Student: The site on this PilZ domain-containing protein mixes hydrophobic side chains with charged and polar groups, spread over strands and loops. How can a helical minibinder cover the greasy parts while satisfying the polar ones?

Target: MTAKVIPLEQRRAPRKRAAASPLVTDTISARPLGHLCNLSASGVLLIAPGRPRSEAVFQVRLPLGESPAAAIELGLQEQWHQAANAGQVWVGYRIIAIAPQDAVTLVQWLQRA

Starting binder: PKELLEEAEEALRQGDSKRMLELSIPVAEYMAERYDNPIIDYFRREVERYGIGKIDKMSPEEQERTAKRQAPLFELAIRVLKSQ

The predicted pose of the binder on its target:
């Protein structure tokens, strides 16, 4: 049995698409932030209107199913944004905070087919 | 209080890695005693990981790397505090 050496870049979690595109809410301001496109253990991609946001970091609520118990709270930091169709913007975020119980929920969601 | 918050914001503005890490300890303690918030709980745990006494044992490169990694969380914690 041979142990594999895993380079740092290969340790980044793969992205899973959120087909339901649920609304992600900024819980500090109570305003919508955007709709979920995909996420991983370390990152979140949203699509949002092309409105200016001055904040760099957010606490958000992210639904991962129809049950309220399936929602998680995350700390997010914007990493990049890029123009999308119809005046929308793709926005890539890094996950900078997650409570232990929400981390379990996220891992379970990522592992489902 | 206000003086701690002002020092924390200044350390962020200046990009002073060692000072930001050192200030994280009293900021985390102040907030954890006063607010029940999952972001604050996460912040406190992160501060405990690099801890008092460990900061001085880090190379300047490690301090800068750690501070860059923790700065967004430190900023978020401050944002949460100010929204009270």
């Amino acid at each position: 049995m041979t142990a594999k050496v895993i380079p740092l870049e290969q340790r980044r979690a793969p992205r899973k698409r959120a087909a339901a595109s649920p609304l992600v809410t900024d819980t500090i301001s109570a305003r919508p932030l955007g709709h979920l496109c995909n996420l991983s253990a370390s990152g979140v991609l949203l699509i949002a209107p092309g409105r200016p946001r001055s904040e760099a970091v957010f606490q958000v609520r992210l639904p991962l199913g129809e049950s309220p118990a399936a929602a998680i709270e995350l700390g997010l930091q914007e990493q990049w944004h890029q123009a999308a169709n119809a005046g929308q913007v793709w926005v890539g975020y890094r996950i900078i905070a997650i409570a232990p119980q929400d981390a379990v929920t996220l891992v379970q969601w990522l592992q489902r087919a | 209080p206000k003086e701690l918050l002002e020092e924390a914001e200044e350390a962020l503005r200046q990009g002073d890695s060692k000072r930001m890490l050192e200030l994280s300890i009293p900021v985390a303690e102040y907030m954890a005693e006063r607010y029940d918030n999952p972001i604050i709980d996460y912040f406190r745990r992160e501060v405990e990981r690099y801890g008092i006494g460990k900061i001085d044992k880090m190379s300047p490169e490690e301090q800068e790397r750690t501070a860059k990694r923790q700065a967004p969380l430190f900023e978020l914690a401050i944002r949460v505090l100010k929204s009270q």

Tutor: The structures and effects we discuss are a model's predictions, plausible but unconfirmed by experiment. Initially, binder helix 3 lies against target Q59, A97 and I98, while helix 5 covers target V57 and F58. Each mutant is compared with the parent, the best binder so far.

Student: What does A71→L do?

Tutor: It is predicted to be neutral, so the parent stays. Neither side chain at this helix 5 position makes lasting contact with the target.

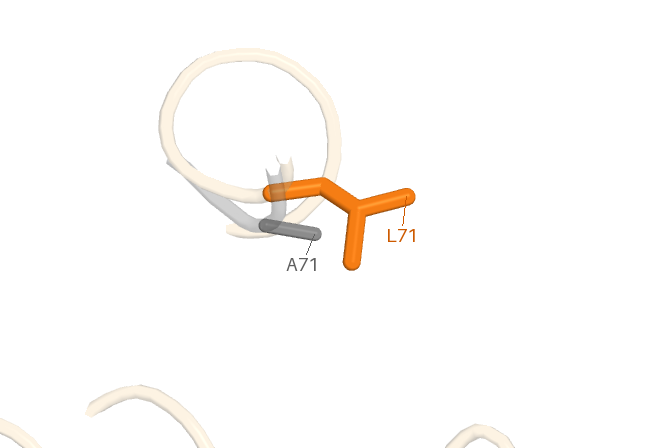
A71→L, old side chain gray and new orange, with no target residue (blue in other close-ups) near enough to draw. Dashes in these pictures mark polar contacts in a single prediction; the discussion ignores those that don't recur across predictions.

Student: And I39→Y/Y42→M/S83→W?

Tutor: That mutant is far inferior by the score, with no reliable placement on the target. In the parent's helix 3, I39 meets target Q59 and Y42 meets target A97 and I98, while S83 grazes target I28. No single swap can be blamed.

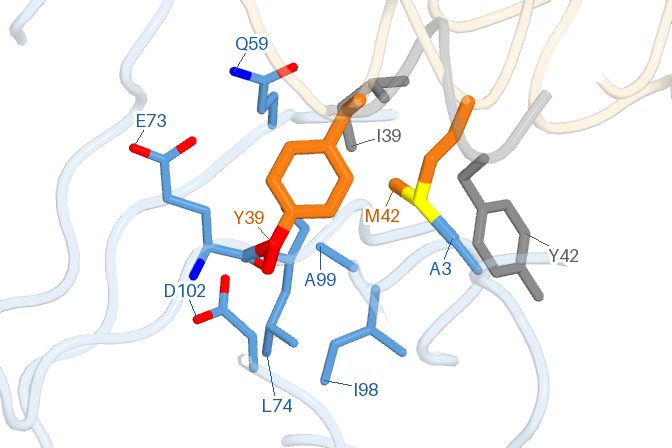
I39→Y/Y42→M with target Q59, E73 and I98.

Student: What about V27→A?

Tutor: It is expected to help greatly and becomes the parent. This helix 2 position has no stable target contact either way, though binder R79 gains a salt bridge to target E55. The effect may be indirect, through the binder's own packing.

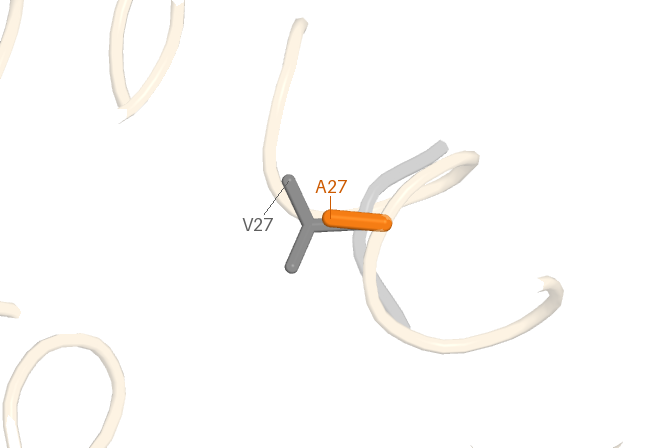
V27→A, with no target residue close enough to show.

Student: How does L76→F fare?

Tutor: It scores about level and is not kept. In helix 5, leucine touches target V57, F58, Q59 and G75; phenylalanine touches target I28, V57 and Q59. The binder shifts, and its gains and losses may cancel.

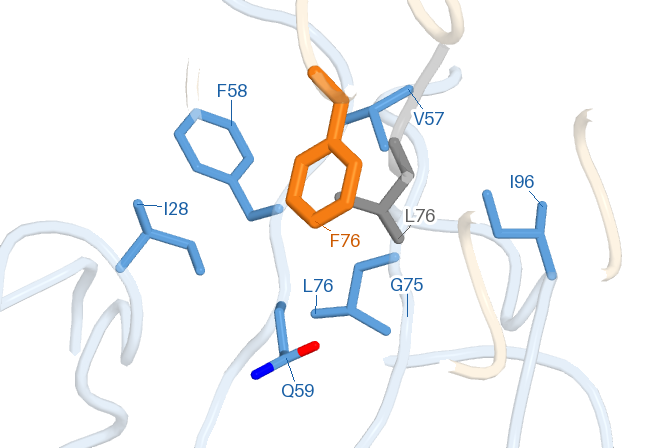
L76→F among target I28, V57, F58 and Q59.

Student: And E10→R/N37→L/L76→F?

Tutor: This is superior by the score, and all three swaps carry forward. Loop residue 37 trades a hydrogen bond to target Q59 for packing against target T27 and Q59. F76 again reaches target I28, and the binder moves, bringing its P38 onto target A97 and I98. R10 makes no persistent contact, so L37 is a plausible contributor, though it is not isolated here.

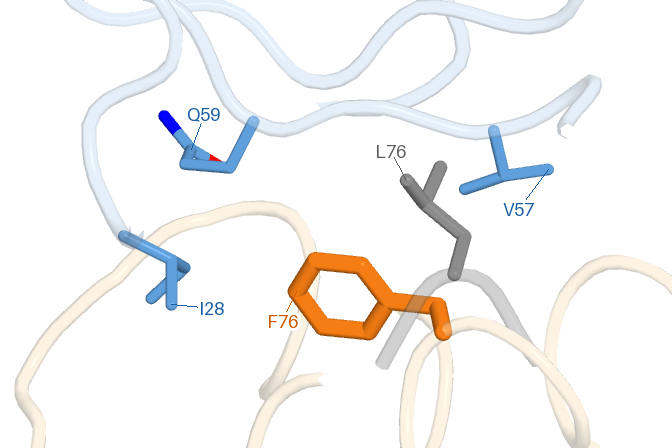
L76→F beside target I28, V57 and Q59.

Student: What happens with L37→K/I39→K/Y42→H?

Tutor: The set is predicted to be strongly deleterious, leaving no dependable binding arrangement. The parent's residues cover target T27, V57, Q59, I96 and A97. Lysines probably suit this uncharged patch poorly, since burying a charge is costly.

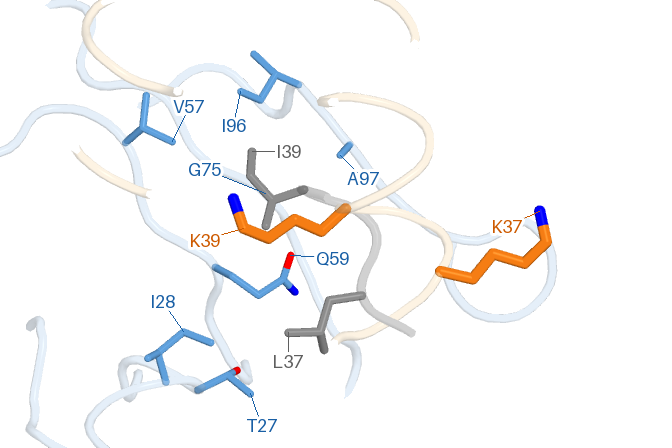
L37→K/I39→K overlaid on the parent's pose, near target T27, V57 and Q59.

Student: And R79→P?

Tutor: Expect it to hurt badly. Arginine lies against target E55 and hydrogen-bonds to the backbone of target V57. Proline only brushes target I28, and the binder shifts. It cannot donate that bond and may also distort helix 5.

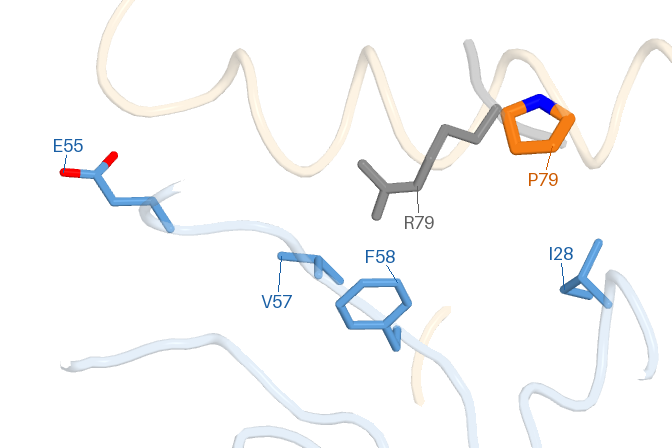
R79→P with target I28, E55 and V57.

Student: What of I39→A/I55→A/P60→D?

Tutor: It is predicted to be beneficial and becomes the parent. A39 gives up isoleucine's contacts with target V57, G75 and I96 but keeps its packing and backbone hydrogen bond with target Q59. Binder F76 gains target F58. A smaller residue may let the helices settle, although the swaps at 55 and 60, outside the interface, could also contribute.

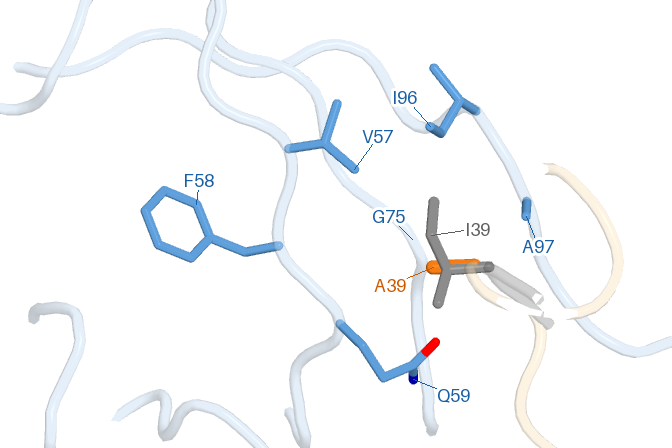
I39→A near target V57, Q59 and I96.

Student: How about P38→S/F76→R/S83→M?

Tutor: By the score it is much inferior, and its position becomes uncertain. P38 fits against target Q59, E73, A97 and I98, and F76 covers target V57, F58 and Q59, while S83 is peripheral. Polar replacements probably spoil both packed patches.

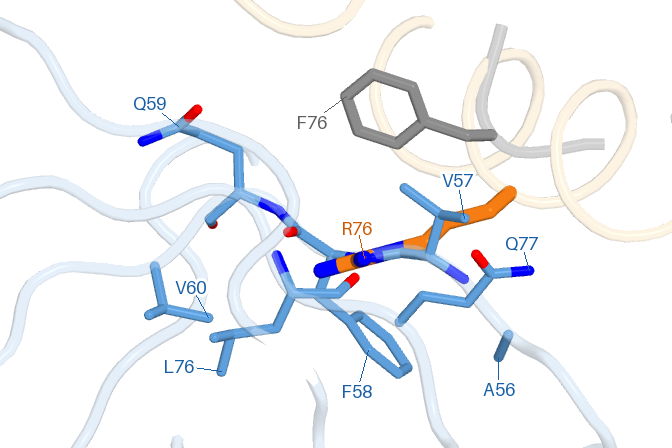
F76→R overlaid on the parent's pose, by target V57, F58 and Q59.

Student: And L37→N/A39→I/F76→L?

Tutor: Restoring these starting residues is expected to hurt considerably. N37 regains its hydrogen bond to target Q59 but loses target T27. I39 adds packing but lacks the backbone bond, and L76 loses target Q59. This suggests that the fit around that glutamine matters.

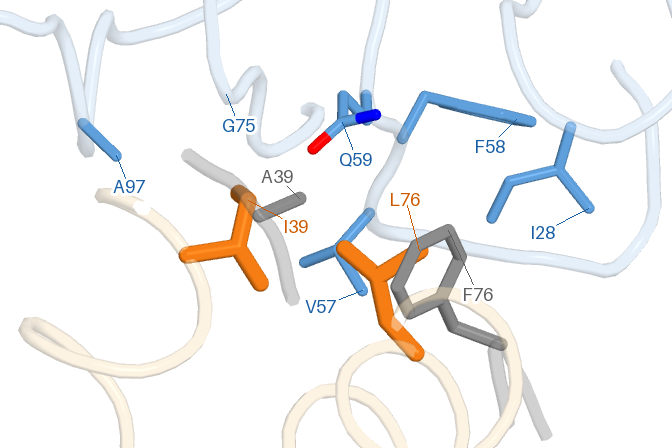
A39→I/F76→L with target V57, F58 and Q59.

Student: What does A39→L/Y42→A/R79→P give?

Tutor: A far inferior score, with no trustworthy placement. Leucine may crowd target Q59, and alanine removes the ring lying on target I96 and A97. However, R79→P is already damaging alone in an earlier parent.

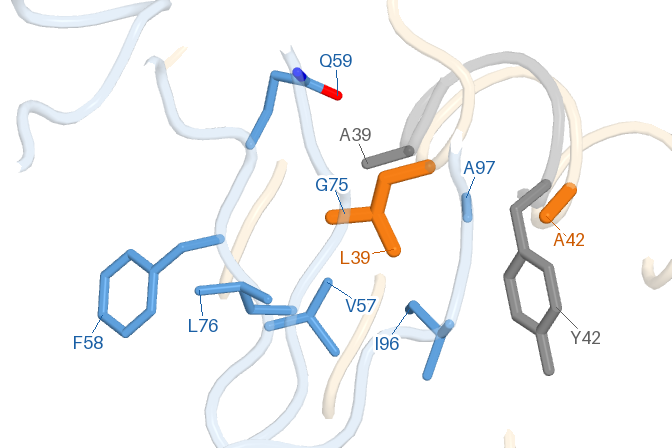
A39→L/Y42→A overlaid on the parent's pose, near target Q59, I96 and A97.

Student: And E75→G/F76→V/V80→M?

Tutor: The prediction is strongly deleterious, and no clear complex emerges. The parent's E75 forms a salt bridge with target R53, F76 covers target V57 and F58, and V80 meets target I28. Glycine removes the charge and may loosen the helix, while valine has less reach than phenylalanine.

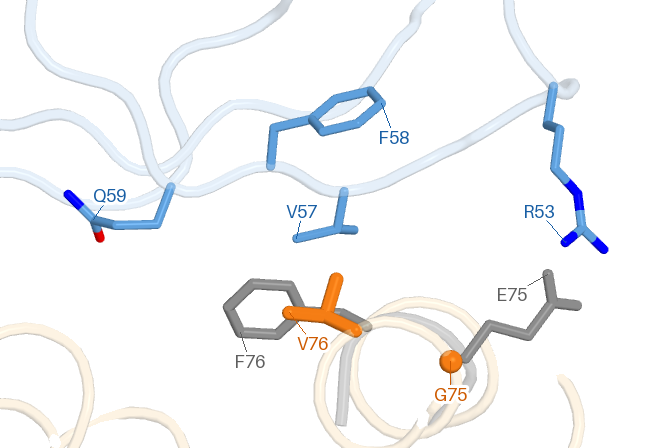
E75→G/F76→V overlaid on the parent's pose, with target R53, V57 and F58.

Student: What about L73→V/E75→Y/F76→L?

Tutor: It is markedly inferior by the score. Binder residue 73 loses target V57, and residue 75 loses its salt bridge. L76 still packs broadly, but the binder shifts and its L37 leaves target T27 and Q59. Local packing apparently cannot offset those losses.

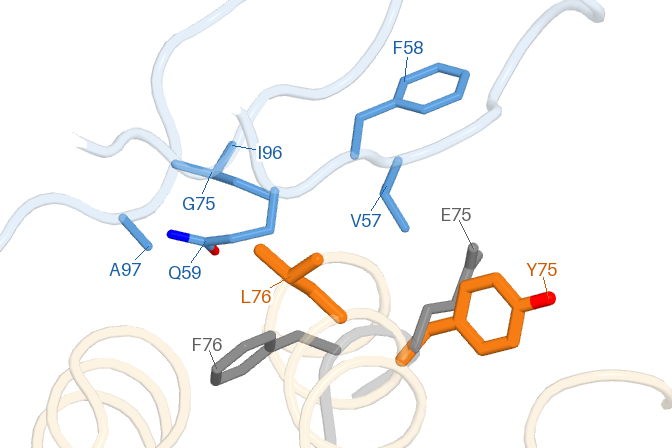
E75→Y/F76→L near target V57, F58 and I96.

Student: And Y35→Q/F76→R/R79→L?

Tutor: These swaps are expected to hurt severely, and the binder cannot be placed with confidence. They remove the ring on target I28, the ring on target V57 and F58, and the donor to target V57's backbone. Any of these could matter.

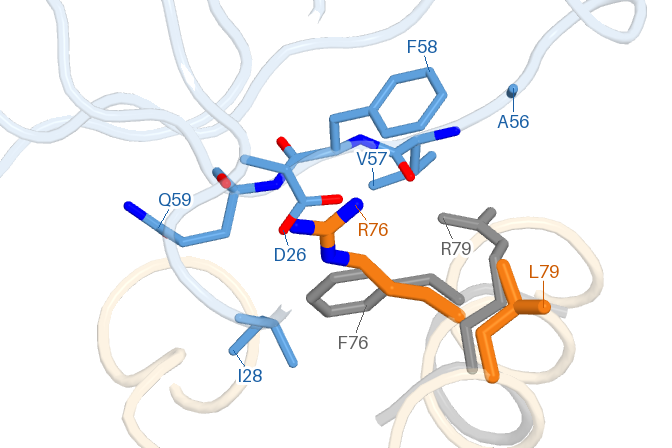
F76→R/R79→L overlaid on the parent's pose, beside target I28, V57 and F58.

Student: How does P38→Y/Y42→L/F76→V do?

Tutor: It is predicted to be highly deleterious, without a convincing docked arrangement. The parent's P38 and Y42 together cover target I96, A97 and I98, and F76 covers target V57. The replacements remain largely hydrophobic, so shape seems to count as well.

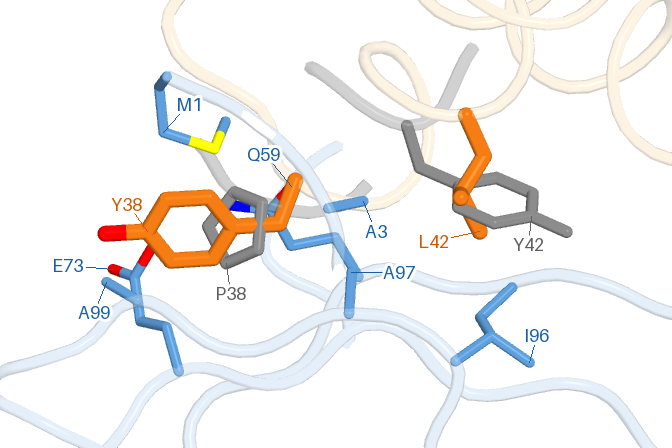
P38→Y/Y42→L with target Q59, E73, I96 and A97.

Student: And L37→Q/I40→M/Y42→R?

Tutor: The score puts it far below the parent, with its placement unresolved. Polar side chains replace those resting on target T27, Q59, I96 and A97, probably weakening that packing. Binder I40 only skims the target to begin with.

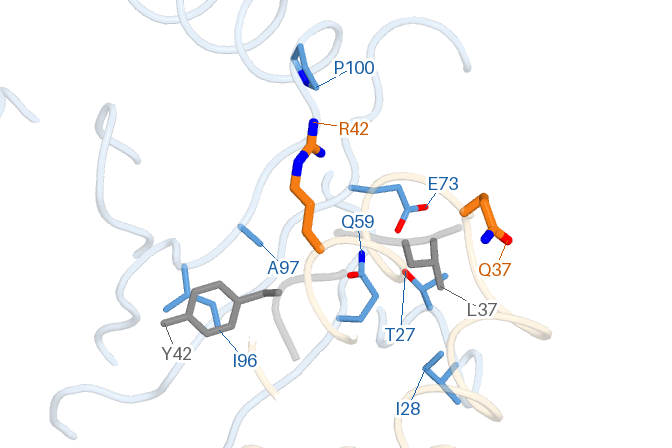
L37→Q/Y42→R overlaid on the parent's pose, near target T27, Q59 and I96.

Student: What does R79→E do?

Tutor: It is expected to hurt a great deal. The hydrogen bond to target V57's backbone disappears, and glutamate scarcely reaches target I28. Glutamate suits helices but, like proline, lacks a side-chain donor, which points to that bond as important.

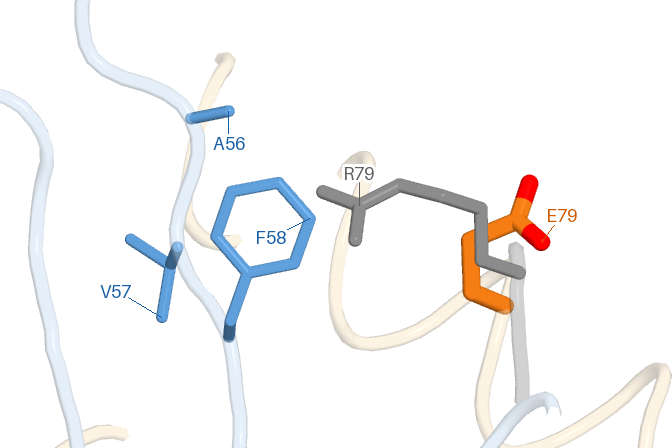
R79→E beside target A56, V57 and F58.

Student: And L37→Q?

Tutor: This swap alone is predicted to be strongly deleterious, leaving no credible pose. Leucine rests against target T27 and Q59. Glutamine is similar in size but polar, so nonpolar packing appears to be what this loop position supplies.

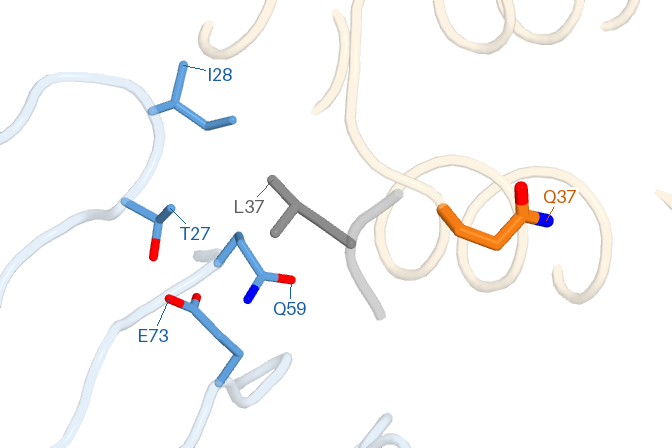
L37→Q overlaid on the parent's pose, with target T27, I28 and Q59.

Student: Which design is best overall?

Tutor: The one carrying E10→R/V27→A/N37→L/I39→A/I55→A/P60→D/L76→F. It is far superior to the start by the score, and its interface is confidently predicted.

Final binder: PKELLEEAERALRQGDSKRMLELSIPAAEYMAERYDLPAIDYFRREVERYGIGKADKMSDEEQERTAKRQAPLFEFAIRVLKSQ

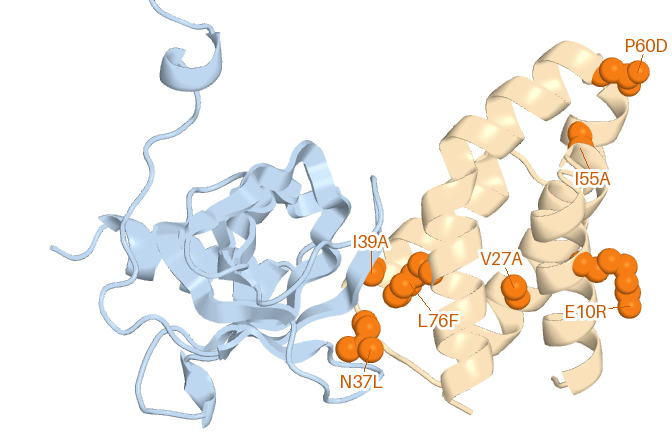
The final complex, target pale blue and binder pale orange, with side chains that differ from the start as orange spheres.

Student: So what does this target want from a binder?

Tutor: The predictions favor close nonpolar packing around target V57, F58 and Q59. In the binder's loop and helix 3, that means leucine at 37, proline at 38, a small residue at 39 whose backbone bonds to target Q59, and tyrosine at 42 over target I96 and A97. Evidence for the last three comes only from combined swaps.

On helix 5, they favor hydrophobic L73 and F76, although phenylalanine alone is no better than leucine. Beside these, R79 bonds to target V57's backbone and E75 pairs with target R53. Away from the interface, alanine is preferred to valine at binder position 27.

They argue most directly against a polar residue at binder position 37 and against losing arginine at 79. Combined swaps also caution against charges at 39, 42 or 76, and against shrinking the rings at 42 and 76.